Side-chain substitutions in a minibinder against a YlbF family regulator

The binder covers a largely helical surface of a YlbF family regulator from a Kiritimatiellia bacterium, where nonpolar and aromatic side chains lie among glutamates, glutamines and a few basic residues. The binder is a 68-residue miniprotein with three helices. All structures and contacts described here come from models, and every effect on binding is predicted from those models, not measured.

Target sequence, possibly one domain of the full protein: MKKELPIANHSPVLQKTAELCQTILEQPAYLRMRDDIMAFLQNEEARAQYEDLCTLQENLHRKQDEGAVISDEEMEAFEQAEALFLASPQAVPFIEAQQSMHEIESEIMEYVRRTFELGRVPQESDFEGGSCGEGCGCHG

Starting binder sequence: SSRFRGLSPEELARRLRELRENFDSFRMIRAIRAYSRALREYGETDPEVLFRAYLAAYEAASPEDAAR

The two are predicted to dock like this:
Amino acid sequence: MKKELPIANHSPVLQKTAELCQTILEQPAYLRMRDDIMAFLQNEEARAQYEDLCTLQENLHRKQDEGAVISDEEMEAFEQAEALFLASPQAVPFIEAQQSMHEIESEIMEYVRRTFELGRVPQESDFEGGSCGEGCGCHG
Amino acid sequence: SSRFRGLSPEELARRLRELRENFDSFRMIRAIRAYSRALREYGETDPEVLFRAYLAAYEAASPEDAAR
């Protein structure tokens, strides 16, 4: 039985959108991703390690953009910070969970975008060209 | 062991670009700080409220803001 939503009765599109959102929240994969992010956020040491890693990464990118030399010591420090962060049990699940949430959102938005582009509901064959990446003429 | 050992400068540059594209460190750091602020400064203890503070800050950040 579908849940009744306060505003969905006046817009068939919004009614289906609310049903989609409810389905997303009920997916075991969504609950797992949320739990992984929350577990990471509750680990203060892992948060600090991630901040340290990101600071070092930003410094390396800045030097690369400026054409400056990156020393062996700087690379060693970055690699040590990365190893320390990744040694935390929550680190990899956190990164993967964040990426997976983005992927779910992207896939849904791609379906909507392709509907407008095609003027019909997309079929799976309409997405096979999307694996080509840049330069394939795919207009997501 | 190091995942970057033995990489040429070109390969290293590519790996660093890939890390930047896979991790939006600016957005995640801002989101982590919003989580920490809610926890420490506002005394929030509800994990759901804290998680929403993280997500709200993450979604509000943009790549253009990272250049500031």

Each candidate carries one or more substitutions in the binder and is compared with the reference, meaning the best design up to that point. The starting binder is the first reference.

Candidate 1, Arg40→Ser + Pro47→Lys, leaves predicted binding essentially unchanged. Arg40, in the binder's second helix, forms a salt bridge with target Glu44 but also lies near the like charge of target Arg47. Serine makes no lasting contact, so an attraction and a repulsion disappear together and may cancel. In the third helix, Pro47 only grazes target Met38 and Gln42, whereas lysine rests against Gln42. Binder Ile32 also picks up target Phe40. Neither substitution is kept.

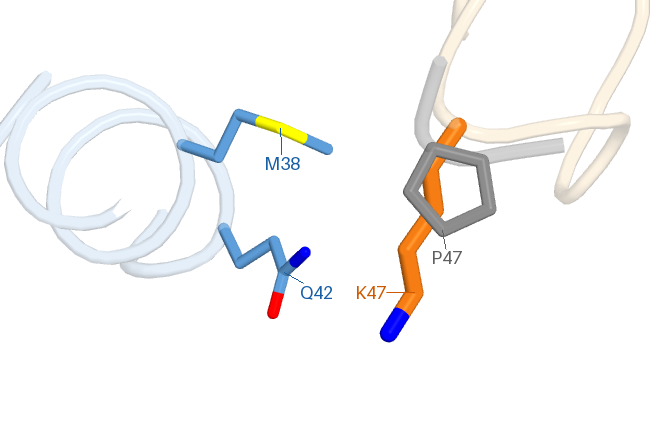
Pro47→Lys near target Met38 and Gln42, with the old side chain in gray, the new one in orange and target residues in blue. Here and below, any dashes link polar atoms that lie close in one sampled model; the text goes by what most predictions agree on, which may be fewer bonds.

Candidate 2, Phe4→Leu + Arg5→Glu + Phe51→Lys, is a poorer predicted binder. In the reference, Phe4 in the N-terminal loop lies against target Glu82, Arg5 has no regular partner, and Phe51 in the third helix sits on target Arg34, Ile37 and Met38. The candidate cannot be placed reliably on the target, so its contacts are unknown. Lysine at position 51 is a plausible cause, since it would bring a positive charge to nonpolar side chains and an arginine, but the substitutions are not tested separately.

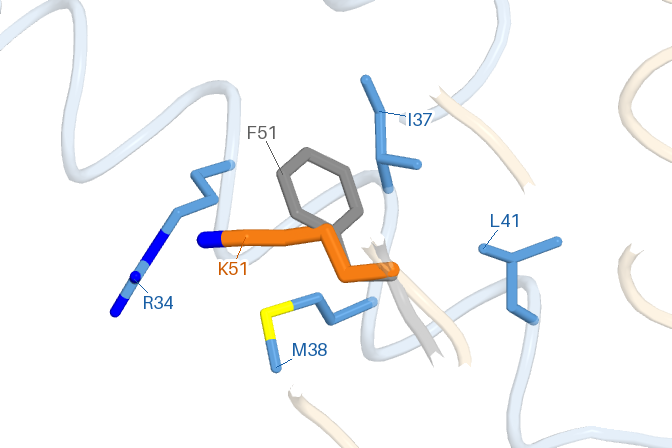
Phe51→Lys, with the variant laid onto the reference pose, beside target Arg34, Ile37, Met38 and Leu41.

With Leu55→Phe, candidate 3 shows no appreciable predicted gain or loss. Leu55 in the third helix just reaches target Met101, and the larger ring settles against both Met101 and Ile37. Binder Ile32 again gains target Phe40. The site evidently has room for an aromatic side chain, but the added contact brings no clear benefit, and leucine stays.

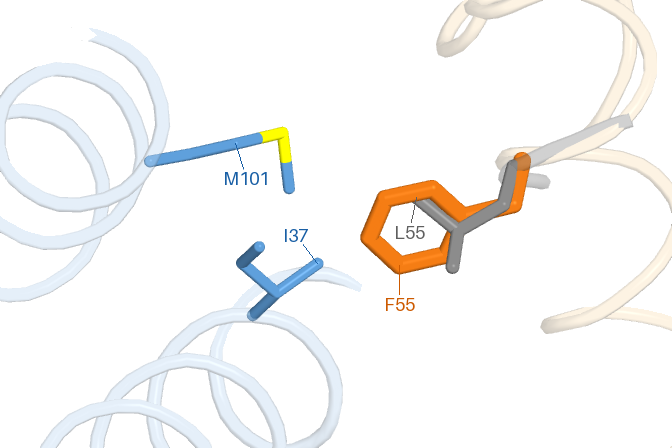
Leu55→Phe with target Ile37 and Met101.

Candidate 4, Tyr54→Gln, is predicted to weaken binding. Tyr54 in the third helix fits its ring against target Ile37, Leu41 and Phe94 and hydrogen-bonds to target Gln98. With glutamine, the model finds no dependable binding arrangement. This lone substitution shows that the position matters. Glutamine can form hydrogen bonds, but it probably cannot replace a broad ring among nonpolar neighbors.

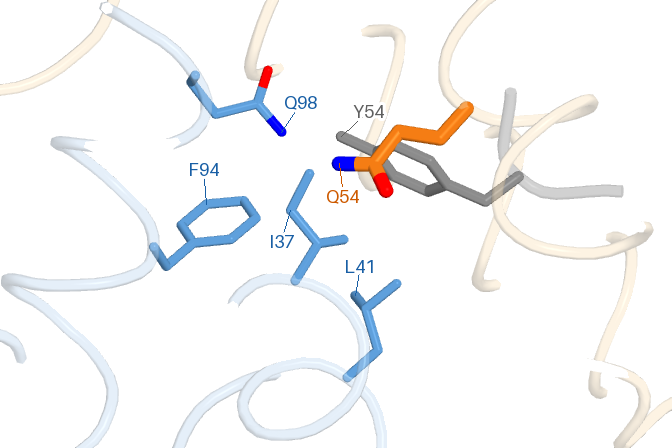
Tyr54→Gln with target Ile37, Leu41, Phe94 and Gln98.

For candidate 5, Phe4→Tyr + Glu48→Leu + Phe51→Ala, the result is a predicted loss. Its position on the target is uncertain. In the reference, Phe4 meets target Glu82, and Glu48 in the third helix only brushes target Arg34 and Met38. Alanine at position 51 would remove the ring that covers those two residues and Ile37. Both candidates that replace Phe51 fare worse, which suggests that the ring is needed, although both also alter Phe4.

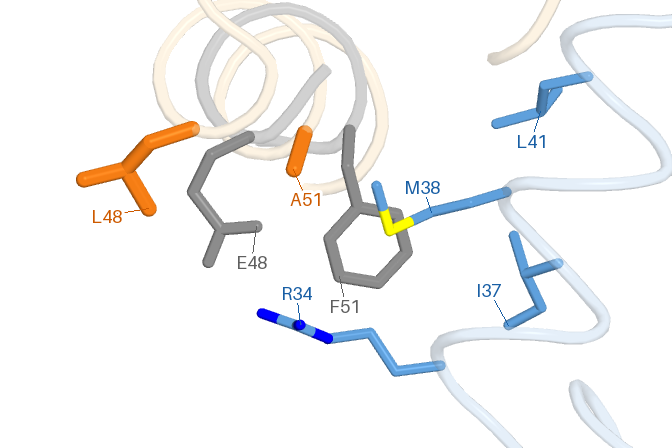
Phe51→Ala and Glu48→Leu, with the variant superimposed on the reference pose, near target Arg34, Ile37, Met38 and Leu41.

Candidate 6, Ile32→Arg + Arg33→Glu, also lowers predicted binding. Both positions are in the second helix, where Ile32 leans on target Arg47 and Tyr50, and Arg33 makes marginal contact with target Glu51. No well-defined complex emerges for the candidate. Charge offers a possible explanation, because the new arginine would approach target Arg47 and the new glutamate would approach target Glu51. Either could be responsible.

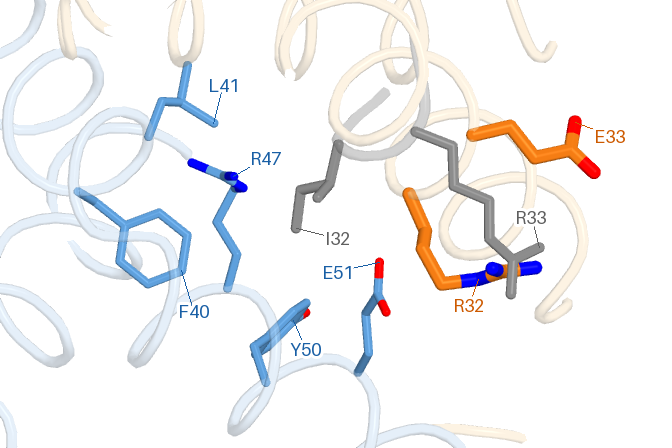
Ile32→Arg and Arg33→Glu, with the variant overlaid on the reference pose, near target Phe40, Leu41, Arg47, Tyr50 and Glu51.

Candidate 7, Leu19→Phe, is predicted to strengthen binding. Leu19 in the first helix touches target Phe78, while phenylalanine lies against target Leu53, Cys54 and Gln57. The larger, flatter side chain appears to fill this partly nonpolar site more completely. Contacts also form elsewhere: binder Phe4 meets target Glu76, the backbone of binder Pro9 hydrogen-bonds to target Gln64, and binder Leu12 reaches target Ile70. Phe19 is carried forward in the new reference.

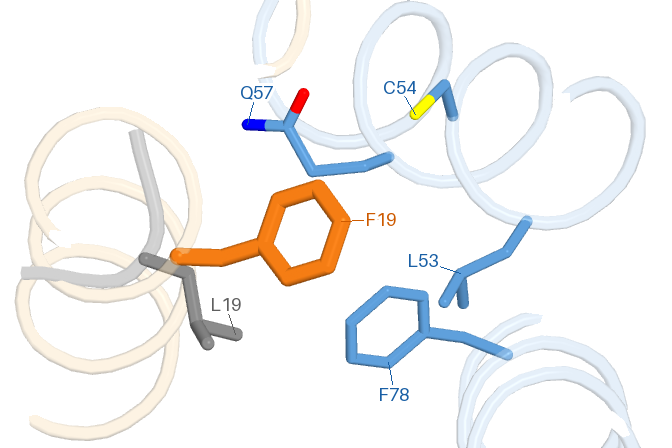
Leu19→Phe with target Leu53, Cys54, Gln57 and Phe78.

Candidate 8, Ile32→Val + Arg40→His, gives a large predicted gain. In the current reference, Ile32 contacts target Phe40, Arg47, Tyr50 and Glu51. The shorter valine gives up Phe40 and holds the rest. His40 replaces the salt bridge to target Glu44 with a hydrogen bond and avoids placing a full positive charge beside target Arg47. Between these positions, binder Arg33 gains a hydrogen bond to target Thr55 and a salt bridge with target Glu58, and binder Ser36 hydrogen-bonds to target Glu51.

The second helix may therefore seat better with less bulk and less repulsion, though the gain cannot be assigned to either substitution. It comes despite binder Phe4 losing target Glu76 and binder Phe19 losing target Cys54. Val32 and His40 both enter the reference.

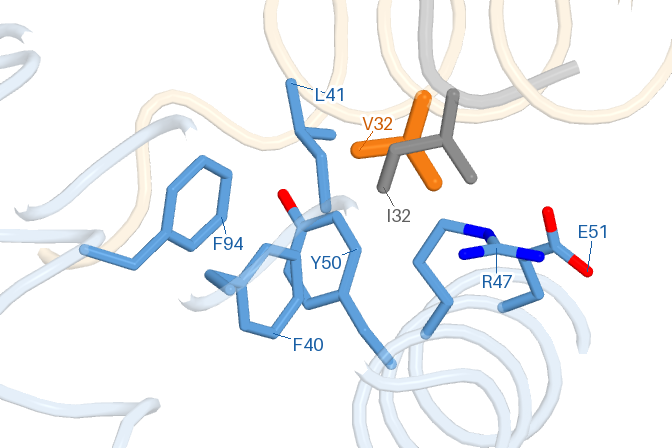
Ile32→Val with target Phe40, Leu41, Arg47, Tyr50, Glu51 and Phe94.

Candidate 9, Leu16→Asn + Tyr54→Leu, is a much poorer predicted binder. Leu16 in the first helix rests on target Leu60 and Gln64, and Tyr54 occupies its site among target Ile37, Leu41, Phe94 and Gln98. The modeled placement of the candidate is too uncertain to interpret. Asparagine would put a polar group against Leu60, while leucine at position 54 would stay nonpolar but lose both the ring and the hydrogen bond to Gln98. Both changes may contribute.

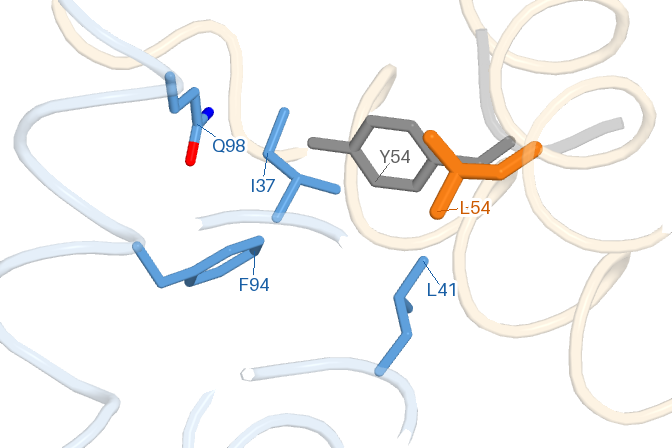
Tyr54→Leu with target Ile37, Leu41, Phe94 and Gln98.

Predicted binding falls sharply in candidate 10, Ser36→Asn + Tyr54→Val. Again there is no trustworthy model of the complex. Ser36 in the second helix hydrogen-bonds to target Arg47 and Glu51, and the larger asparagine might not fit that geometry. Valine would leave much of the Tyr54 site empty. Glutamine, leucine and valine at position 54 all accompany losses, consistent with a need for tyrosine's size and shape, although only glutamine is tested alone.

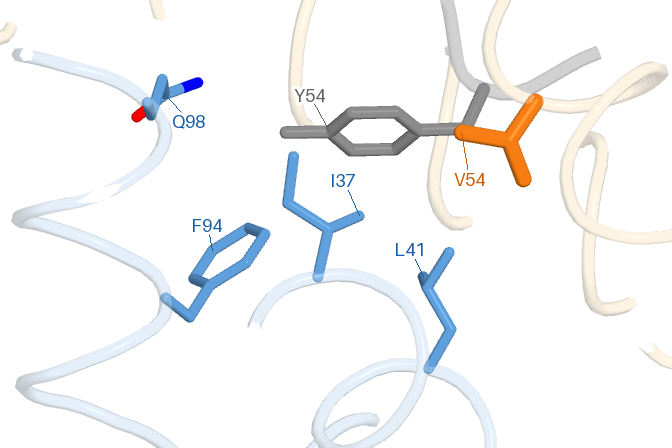
Tyr54→Val with target Ile37, Leu41, Phe94 and Gln98.

Candidate 11, Leu12→Lys + Glu59→Phe, is predicted to bind about as well as the reference. Leu12 in the first helix contacts target Ile70 and Met75. Lysine preserves both contacts, hydrogen-bonds to the Ile70 backbone and forms a salt bridge with target Asp72. In the third helix, Phe59 removes a like-charge pairing with target Glu105 and lies against target Met101. Binder Arg15 and Leu16 also reach target Met75, and binder Phe19 regains target Cys54. These favorable-looking contacts do not explain the flat result, and the reference stands.

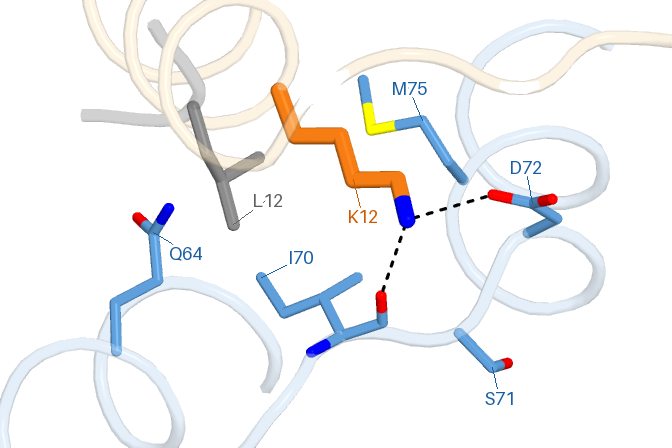
Leu12→Lys with target Gln64, Ile70, Ser71, Asp72 and Met75.

Candidate 12, Leu12→Lys + Asp24→Tyr, is a better predicted binder. Lys12 makes the same contacts as in the previous candidate. Asp24, in the loop between the first and second helices, has no persistent target contact, whereas tyrosine lies across target Cys54 and Glu58 and hydrogen-bonds to Glu58. Elsewhere, binder Leu16, Phe19 and Arg20 gain target Met75, Glu82 and His61, respectively, and binder Met28 loses target Tyr50.

The comparison with candidate 11 points toward Tyr24, which adds contact area and removes a negative charge from an acidic neighborhood. Neither substitution is tested alone, however, so Lys12 may share in the gain. Both are carried forward.

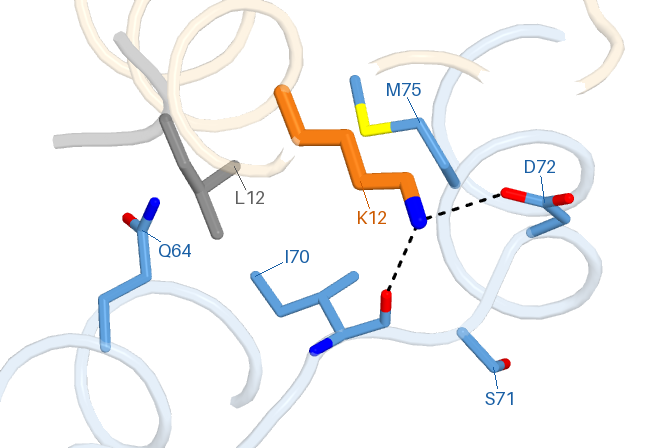
Leu12→Lys in candidate 12, with target Gln64, Ile70, Ser71, Asp72 and Met75.

Candidate 13, Leu16→Tyr + Met28→Phe + Tyr58→Val, is predicted to weaken binding greatly. Leu16 now sits among target Leu60, Met75 and Phe78. Tyrosine keeps Leu60 but trades the others for target Gln57, His61 and Gln64, hydrogen-bonding to Gln57 and His61. In the second helix, Met28 touches target Phe94, Ile95 and Gln98, of which phenylalanine retains only Gln98. In the third, valine loses the contact that Tyr58 makes with target Gln98 and its hydrogen bond to target His102.

Binder Arg20 also loses target Gln57 and His61, and the backbone of binder Asn22 loses its hydrogen bond to target Gln99, while binder Arg5, Phe23 and Ser25 find new partners. The new contacts apparently cannot make up for the lost nonpolar ones, but no single substitution can be blamed.

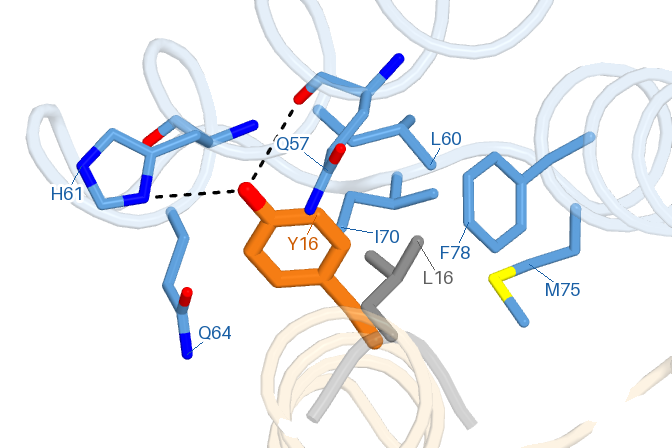
Leu16→Tyr with target Gln57, Leu60, His61, Gln64, Ile70, Met75 and Phe78.

Phe4→Trp, in candidate 14, makes little difference to predicted binding. Phe4 at this stage lies against target Glu79. Tryptophan spreads over target Asp72, Met75 and Glu76 and hydrogen-bonds to Glu79. Contacts made by a terminal loop may be worth little if the loop is mobile or exposed to solvent. The reference is unchanged.

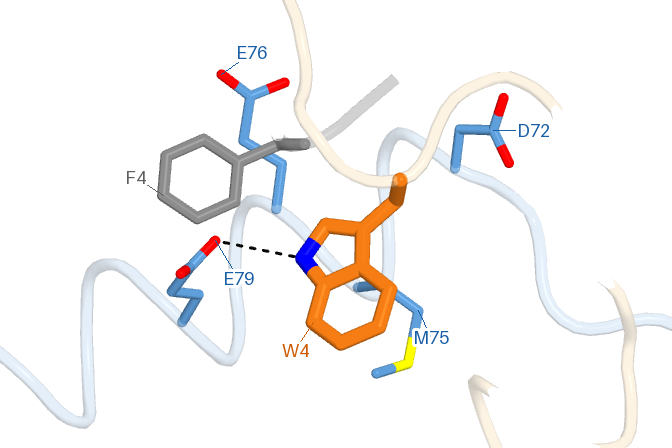
Phe4→Trp with target Asp72, Met75, Glu76 and Glu79.

Candidate 15, Phe19→Tyr + Ile29→Ala, is neutral for predicted binding. Tyr19 touches the same target residues as Phe19, namely Leu53, Gln57, Phe78 and Glu82, and its hydroxyl adds no hydrogen bond. In the second helix, Ile29 covers target Tyr50, Glu51 and Cys54. Alanine keeps only Cys54, but binder Met28 regains Tyr50 and may compensate. The pair is tolerated but not adopted.

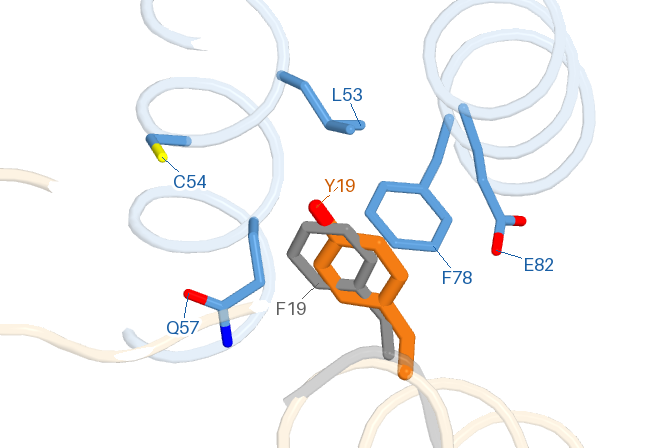
Phe19→Tyr with target Leu53, Cys54, Gln57, Phe78 and Glu82.

Candidate 16, Phe4→Trp + Asn22→Arg + Glu59→Tyr, produces a predicted gain. Trp4 extends the loop's contact from target Glu79 to Met75 and Glu76, and hydrogen-bonds to Glu79. Arg22 in the first helix keeps the backbone hydrogen bond that asparagine makes to target Gln99. Tyr59 only skims target Gln98, Met101 and Glu105, but it removes the negative charge next to Glu105. Binder Phe19 loses target Glu82, and binder Tyr58 loses its hydrogen bond to target His102.

Trp4 alone is neutral, so the gain probably involves the other substitutions or their combination. Making the binder less negative may suit this acidic target, although removing Glu59 brings no net gain in candidate 11. All three substitutions enter the reference.

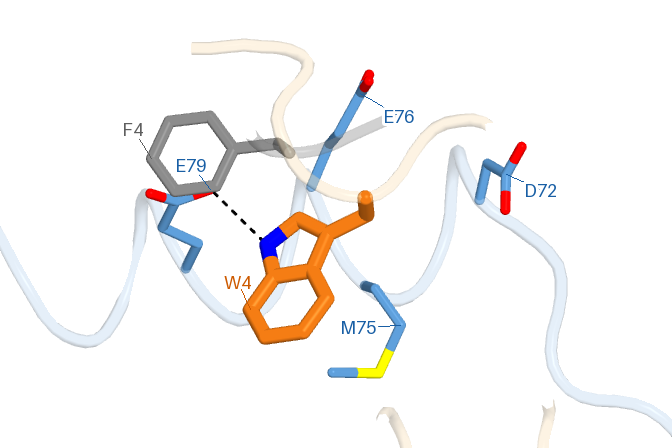
Phe4→Trp in candidate 16, with target Asp72, Met75, Glu76 and Glu79.

Candidate 17, Leu16→Glu + Ser25→Thr + Ser36→Lys, incurs a large predicted loss. Glu16 leaves the site formed by target Leu60, Met75 and Phe78, instead hydrogen-bonding to target Gln57 and touching His61. In the loop, Ser25 lightly contacts target Tyr50, while threonine meets target Cys54. Lys36 exchanges serine's hydrogen bonds to target Arg47 and Glu51 for a salt bridge with Glu51. Binder Tyr35 gains a hydrogen bond to the backbone of target Leu41, but binder Arg20 loses target Gln57 and His61, and binder Val32 loses target Phe94. Vacating the leucine site and crowding position 36 are both plausible causes, and the candidate is discarded.

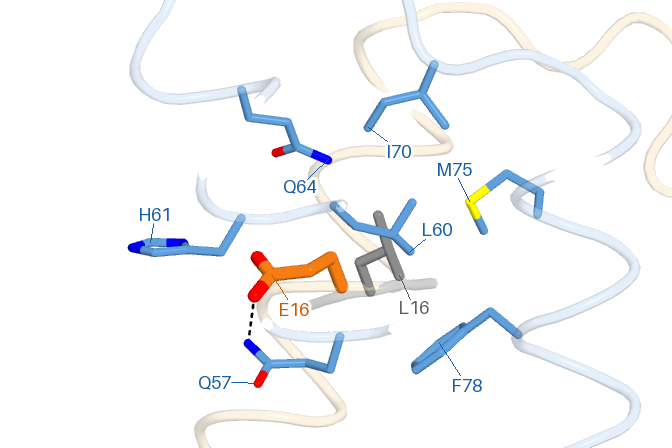
Leu16→Glu with target Gln57, Leu60, His61, Gln64, Ile70, Met75 and Phe78.

The best design overall is candidate 16, a far better predicted binder than the starting design, with a confidently modeled interface. It carries Phe4→Trp + Leu12→Lys + Leu19→Phe + Asn22→Arg + Asp24→Tyr + Ile32→Val + Arg40→His + Glu59→Tyr.

Final binder sequence: SSRWRGLSPEEKARRLREFRERFYSFRMIRAVRAYSRALHEYGETDPEVLFRAYLAAYYAASPEDAAR

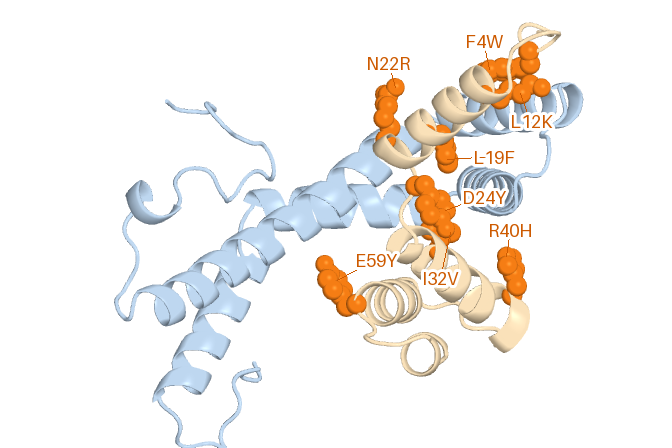
The whole final complex, with the target in pale blue, the binder in pale orange and the side chains that differ from the start as orange spheres.

The predictions favor a binder that covers this target's nonpolar patches with well-fitted side chains. The clearest cases are tyrosine at binder position 54, against target Ile37, Leu41, Phe94 and Gln98, and an aromatic ring at position 19, against target Leu53, Gln57 and Phe78. Evidence from combined substitutions also supports Phe51 over target Ile37 and Met38, Leu16 among target Leu60, Met75 and Phe78, and, more tentatively, Met28 beside target Phe94 and Ile95.

Along target Glu44, Arg47 and Glu51, the predictions favor compact side chains on the binder's second helix: valine at 32, serine at 36 and histidine at 40. Near the target's other acidic residues, the favored design places binder Tyr24 and Arg33 by Glu58 and binder Lys12 by Asp72. The changes to avoid are shrinking the rings at 51 and 54, putting polar or charged groups at 16, enlarging 36, and placing like charges across the interface at 32 and 33. Extra contacts from larger rings at 4 or 55 do not by themselves improve predicted binding.